# Minibinder design review: Catellatospora group 1 truncated hemoglobin

The target is the group 1 truncated hemoglobin from Catellatospora.

Target sequence: MSDSPGATTTATSAYELIGGAPSVREAVDRLYTYLLADEQLREYFDGVDLPRLKGHMAMLLSHVLGGPATYPVEHLGSAHARLSVSPAHYERVVQYAAGVLFELHVPMDIILNVGQVLASVQPLIVRPAAA

Starting binder: MSKKRKREILNDEDTKKFEKEIEKALEKVEKIKDEEEKYELLIKELLKRAEGASDDLIERMFMMVFMRFGLKALKEFGKSPEMRRLFDRVARRR

Here is the predicted structure of the unmutated complex.
Amino acid sequence: MSDSPGATTTATSAYELIGGAPSVREAVDRLYTYLLADEQLREYFDGVDLPRLKGHMAMLLSHVLGGPATYPVEHLGSAHARLSVSPAHYERVVQYAAGVLFELHVPMDIILNVGQVLASVQPLIVRPAAA
Amino acid sequence: MSKKRKREILNDEDTKKFEKEIEKALEKVEKIKDEEEKYELLIKELLKRAEGASDDLIERMFMMVFMRFGLKALKEFGKSPEMRRLFDRVARRR
Repeated sequence: MSDSPGATTTATSAYELIGGAPSVREAVDRLYTYLLADEQLREYFDGVDLPRLKGHMAMLLSHVLGGPATYPVEHLGSAHARLSVSPAHYERVVQYAAGVLFELHVPMDIILNVGQVLASVQPLIVRPAAA
Repeated sequence: MSKKRKREILNDEDTKKFEKEIEKALEKVEKIKDEEEKYELLIKELLKRAEGASDDLIERMFMMVFMRFGLKALKEFGKSPEMRRLFDRVARRR
């Protein structure tokens, strides 16, 4: 890994910059800890295979950060199909995710990129009323 | 140990005062209907209150903003060189 250009850190090393797989796991663990503690959100997870959801989120985050995982976004829909998350509650989840990344000292541009990806997959997770 | 707890209680009071000042600023900003004016005021208010504040308080300020305004605020901060420098300073505090 070259030390000189910042492009290396933005293109291929974001995953490594935050600490790789252990840091991704910590981020996901913190995220779901916050989600389960939130009275408006926690009931979405009643009876849900939480380890499976966390696994999907870890793979997605690893992919977005430039890590070794590839994650087909269509798997997000099937993994979350039974949650029926409202658009407002999904936005709250994204806010928690950004806060977790900030707590882990993730640089601004990386947090923004993750947030943009999470916003782009919202239609796969949230089933908005067409009306 | 009791002296350490007394210092921590006083720091908590300073933190609560700072948080109340930030909360008031965020409430004022939220009432602005024009999105461009809203985020211009937000940045101005946060930079003013960050002057002289410790890095710990500035980190808490950013967390409060994320929970209130989400990524839209962060995107607007990226357009402000001053706010980006402040954010990066806190982020490099390892």

All structures and binding effects described here are predicted by computation, and none has been measured.

## Mutant 1: F66D, G70A, R94W

With F66D, G70A and R94W, the binder is predicted to bind worse than the starting design, which remains the current lead. No reliable pose emerges. Binder F66 originally rests against target F102, so a charge beside that ring is a plausible cost. Binder G70 and R94 only graze the target beforehand.

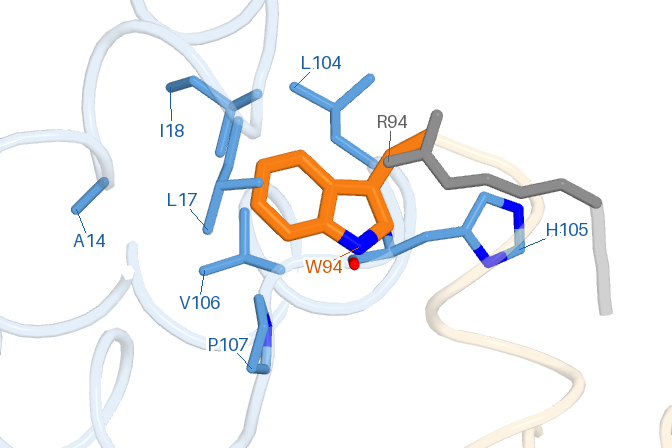
R94W laid onto the starting pose, with the old side chain gray, the new one orange and target residues, including L17 and H105, blue. Throughout, dashed lines are the polar contacts of just the one model drawn; the description keeps to bonds found in a majority of the models.

## Mutant 2: F69Q, G70L

F69Q and G70L bring a large predicted loss. Both original residues, at the turn after binder helix 3, merely brush target Q95, and the mutant cannot be placed with confidence. The contacts do not explain the loss, though the turn may need glycine's flexibility.

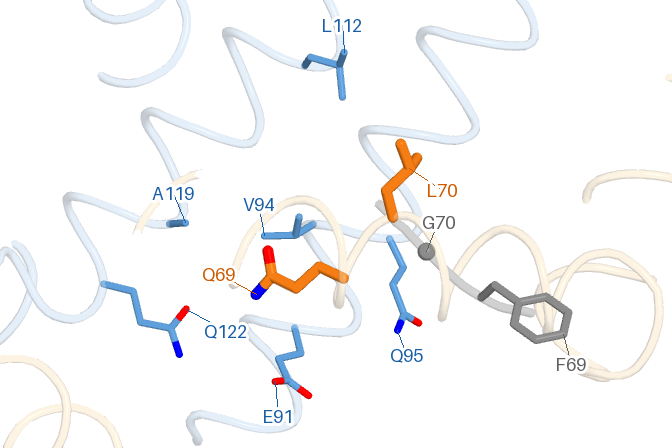
G70L and F69Q, with target E91, V94 and Q95.

## Mutant 3: L74V, G78A, F87H

The combination of L74V, G78A and F87H is predicted to bind better and becomes the current lead. On binder helix 4, V74 keeps target I111 and L112 but leaves M108, while A78 adds a methyl group against M108 and D109. On helix 5, H87 retains packing on target F102 and M108, reaches H105 and hydrogen-bonds to the F102 backbone. Binder R84 loses its salt bridge to target D109. No single change can be credited.

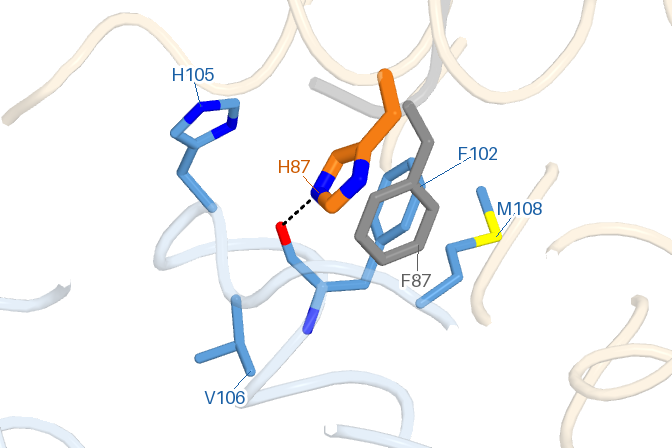
F87H, with the old binder laid onto the new pose, beside target F102, H105 and M108.

## Mutant 4: R7M, K75A, F77E

Predicted binding is much weaker with R7M, K75A and F77E, and the pose is uncertain. Replacing binder R7 removes a like charge near target R30, but binder K75 and F77 cover target L112 and M108 in the current lead. Shortening one and charging the other probably suits that hydrophobic patch poorly.

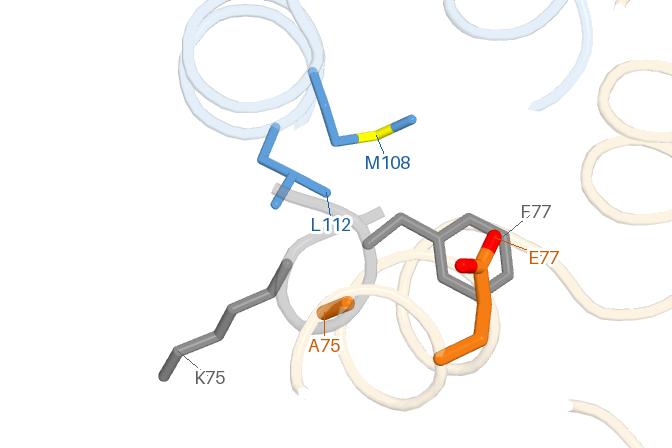
K75A and F77E, with target M108 and L112.

## Mutant 5: F66Y, V74L, H87F

This mutant, carrying F66Y, V74L and H87F, underperforms the current lead in silico. In a shifted pose, binder Y66 hydrogen-bonds to target Q95 and the G99 backbone but leaves F102. Binder F87 trades the histidine's hydrogen bond and target H105 contact for packing on I111, while binder L74 keeps the valine's partners. Added hydrogen bonds evidently do not ensure a gain.

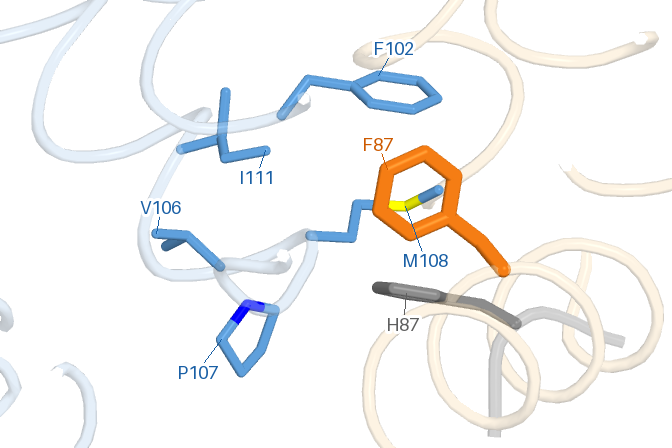
H87F, with the old binder laid onto the new pose, beside target F102, M108 and I111.

## Mutant 6: M63R, L71F

Together, M63R and L71F are expected to reduce affinity. Binder R63 pairs with target E103 and touches F102, giving up the methionine's packing on Y34, Y96 and G99. Binder F71 reaches more hydrophobic surface than leucine, including target I111, V114 and L118. The contacts look favorable overall and leave the loss unexplained.

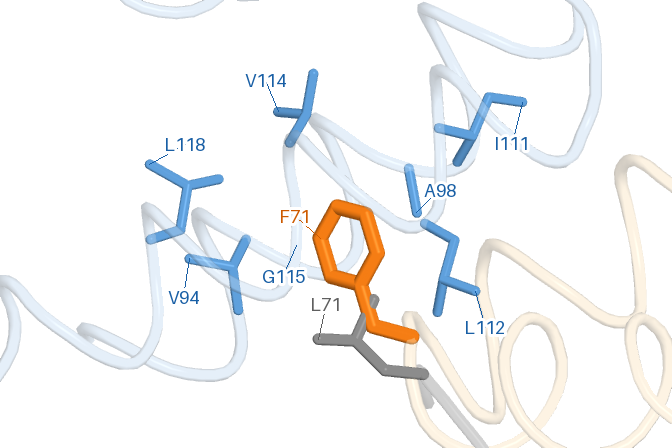
L71F, with target V94, A98, I111 and L118.

## Mutant 7: M67L, V74W, H87Q

A large predicted loss follows M67L, V74W and H87Q. Binder L67 loses the methionine's packing on target Q95 and Y96, and binder W74 only skims the surface, perhaps being too bulky to settle against target I111 and L112. Binder Q87 preserves the hydrogen bond to target F102, making lost packing the likelier cause.

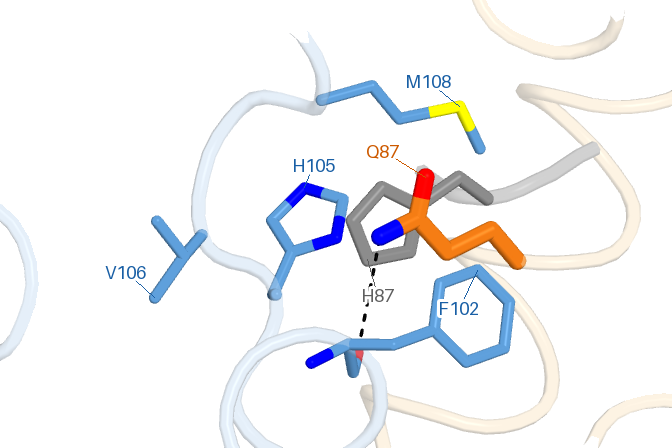
H87Q, with target F102, H105 and M108.

## Mutant 8: M63K, F77Y

With M63K and F77Y, the design is predicted to bind far worse, and no dependable pose is found. In the current lead, binder M63 lies on target Y34, Y96 and G99, and binder F77 on target M108. Added polarity at either site could be responsible.

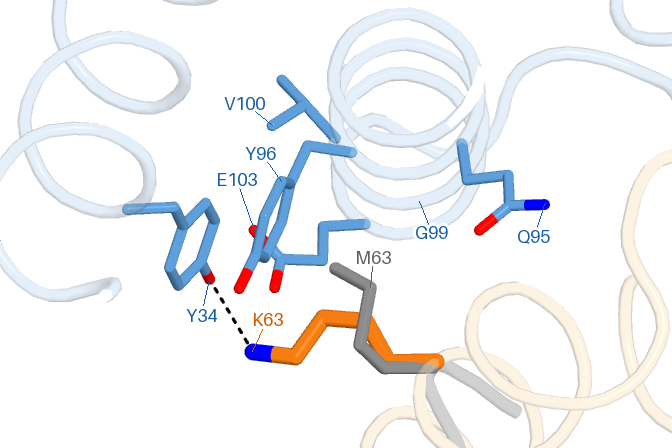
M63K, with target Y34, Y96, G99 and E103.

## Mutant 9: L71F, H87F, A91V

L71F, H87F and A91V yield a predicted gain, and all three pass into the current lead. The pose shifts, and binder F71 fills a hydrophobic pocket lined by target V94, A97, A98, L101, I111, V114, G115 and L118. Binder F87 exchanges a hydrogen bond for packing on target P107 and I111, binder V91 adds target F102, and binder E59 hydrogen-bonds to target H105. L71F and H87F each appear in an earlier losing mutant, so their value may depend on the accompanying changes.

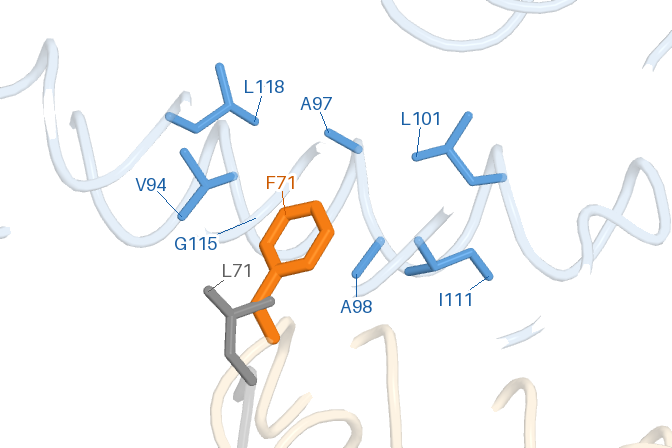
L71F, with target V94, A97, L101 and L118.

## Mutant 10: F66Y, M67I, F71I

F66Y, M67I and F71I are expected to reduce affinity sharply. The mutant has no trustworthy pose, so only the old contacts offer clues. Isoleucine probably underfills the pocket occupied by binder F71, while the other changes may disturb packing on target F102, Y34 and Y96.

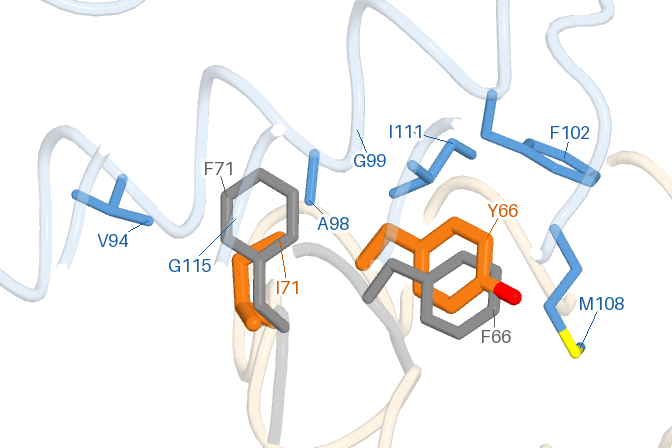
F71I and F66Y, with target V94, A98, F102 and I111.

## Mutant 11: V74L, A78M, F87M

The mutant with V74L, A78M and F87M underperforms badly in silico. Binder L74 and M78 both gain target M108, but binder M87 loses target P107 and I111, and binder E59 and M63 stop packing on target F102. Extra bulk on helix 4 may unseat the binder, or position 87 may need a ring.

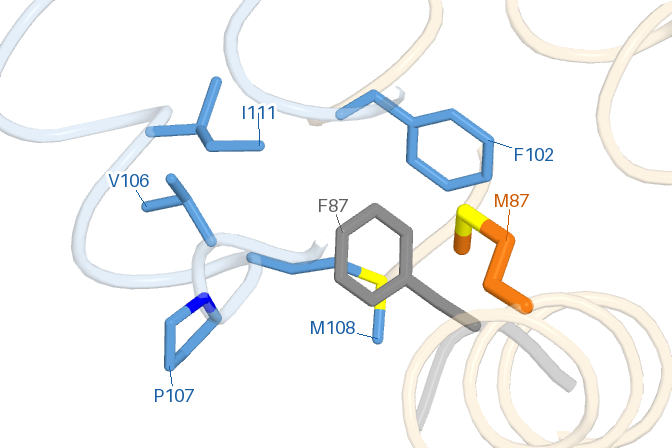
F87M, with target F102, P107, M108 and I111.

## Mutant 12: M63W, F71T, R84D

Predicted binding is far weaker after M63W, F71T and R84D, with no reliable placement. Threonine is small and polar for the pocket around binder F71. Binder R84 forms a salt bridge with target D109 in the current lead, so aspartate there probably turns attraction into repulsion. The tryptophan's part is unclear.

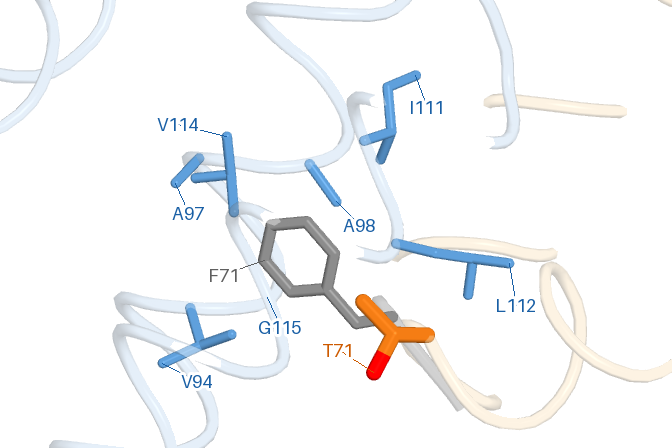
F71T, with target V94, A98, I111 and V114.

## Mutant 13: M63R, M67F

Pairing M63R with M67F is expected to enhance affinity, and this mutant becomes the current lead. On binder helix 3, R63 forms a salt bridge with target E103 and a hydrogen bond with Y34. Binder F67 keeps target Y34, Y96 and G99 and extends to V100 and E103. The same salt bridge accompanies a loss in mutant 6, so the gain may come from the new ring or from the pair together.

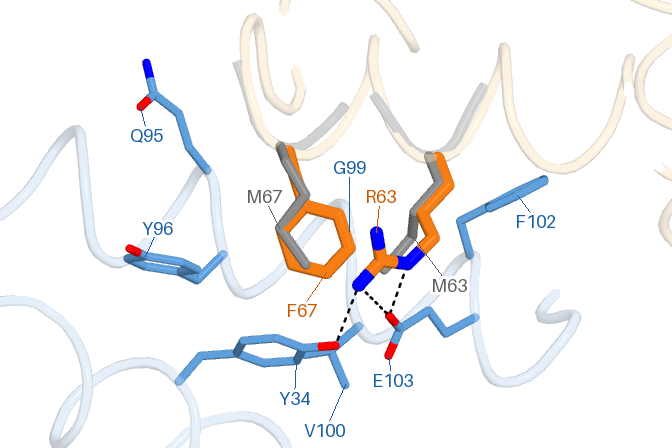
M67F and M63R, with target Y34, Y96, V100 and E103.

## Mutant 14: F87Y, R94K

F87Y and R94K leave predicted binding essentially unchanged and are not carried forward. Binder Y87 keeps target F102, P107 and M108, swapping I111 for a hydrogen bond to the V106 backbone. The binder's terminal K94 only grazes target H105, where arginine packs. These small differences may cancel.

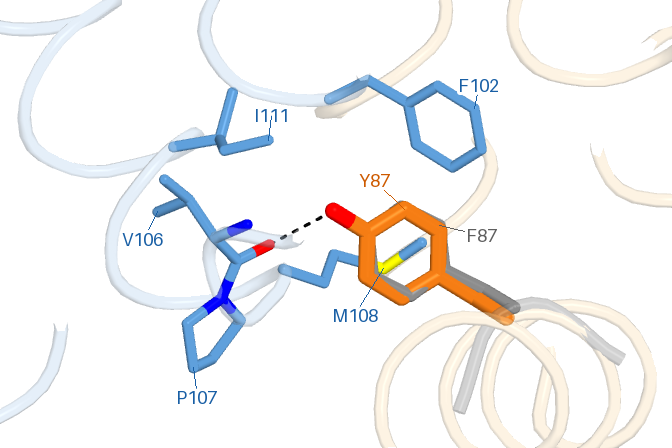
F87Y, with target F102, V106, P107 and M108.

## Mutant 15: F67Q, F69V

With F67Q and F69V, the binder is predicted to bind much worse. Binder Q67 abandons the patch around target Y34, Y96 and V100, while binder position 69 remains at the fringe of target Q95. Losing the ring at 67 is the likelier cause.

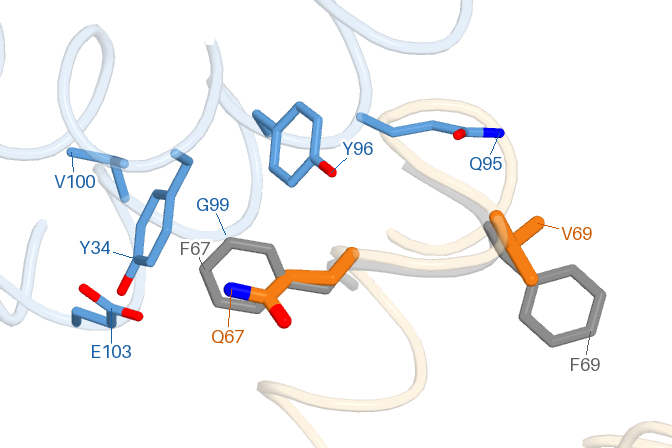
F67Q and F69V, with target Y34, Q95 and Y96.

## Mutant 16: F67M, F71L

Restoring starting residues through F67M and F71L gives a large predicted loss. Binder M67 holds only target Y96, and binder L71 sits at the pocket's edge on target L112, G115 and Q116. Hydrogen bonds to target H105 and Q95 also disappear. Hydrophobicity alone appears insufficient, with ring size and shape mattering at one or both sites.

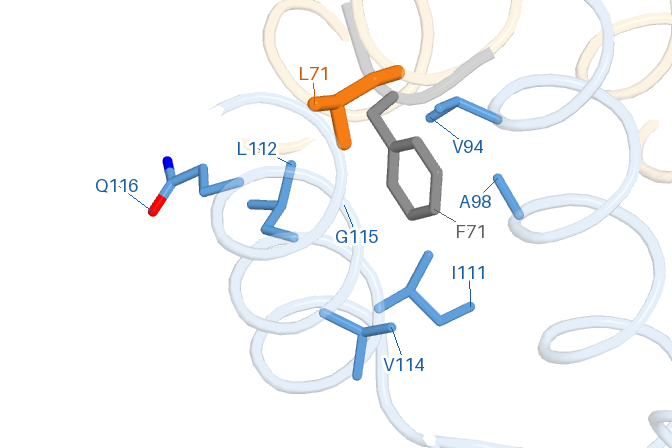
F71L, with target V94, L112, G115 and Q116.

## Mutant 17: F67L, K75I, A78L

Combining F67L, K75I and A78L makes predicted binding far weaker and leaves the pose unresolved. Leucine probably cannot cover the surface under binder F67, and may crowd target M108 and L112 where binder A78 fits. Binder K75 has little contact to lose.

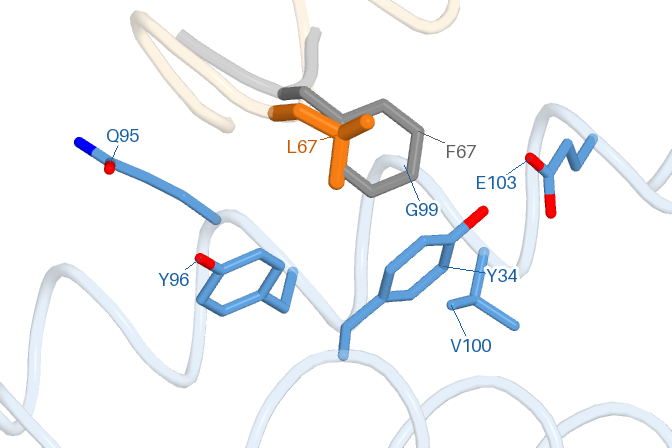
F67L, with target Y34, Y96 and V100.

## Mutant 18: G70N, R94P

The G70N and R94P mutant greatly underperforms in silico. Binder N70 makes only glancing contact with target E91 and Q95, and binder P94 loses the arginine's packing on target H105. Binder E59, F67 and F71 also shed contacts, suggesting that an altered backbone disturbs the wider interface.

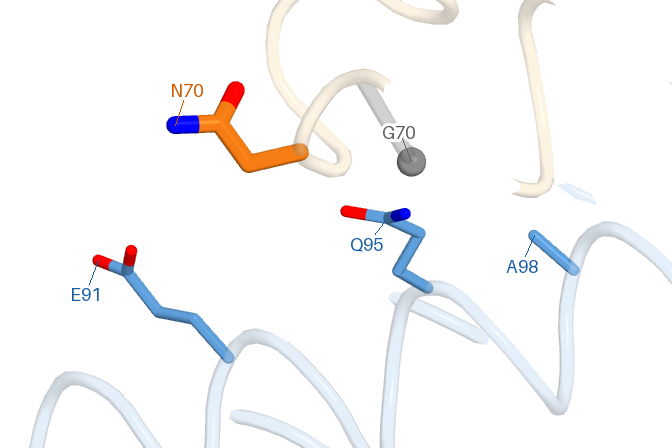
G70N, with target E91, Q95 and A98.

## Final design

Mutant 13 is the best overall and is predicted to bind far better than the start. It carries M63R, M67F, L71F, L74V, G78A and A91V.

Final binder: MSKKRKREILNDEDTKKFEKEIEKALEKVEKIKDEEEKYELLIKELLKRAEGASDDLIERMFRMVFFRFGFKAVKEFAKSPEMRRLFDRVVRRR

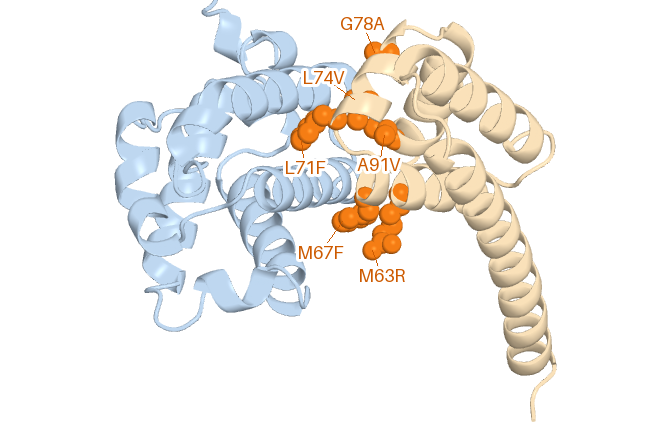
The final complex, with the target pale blue, the binder pale orange and side chains that differ from the start as orange spheres.

## What this target wants

The predictions favor aromatic packing: binder F71 in the pocket between the target helices bearing A98 and V114, binder F67 against target Y34 and Y96, and phenylalanine or tyrosine at binder 87 beside target F102 and M108. Binder F62, F66, V90 and V91 add hydrophobic cover around target F102. Small side chains at binder 74 and 78 suit the surface of target M108, I111 and L112. Arginines at binder 63 and 84 meet target E103 and D109, and binder E59 hydrogen-bonds to target H105.

The predictions disfavor giving up the rings at binder 67, 71 and 87, adding bulk at 74 and 78, placing acids at 66, 77 or 84, and replacing F66 or G70. Every mutant combines changes, so these preferences are inferences from combinations.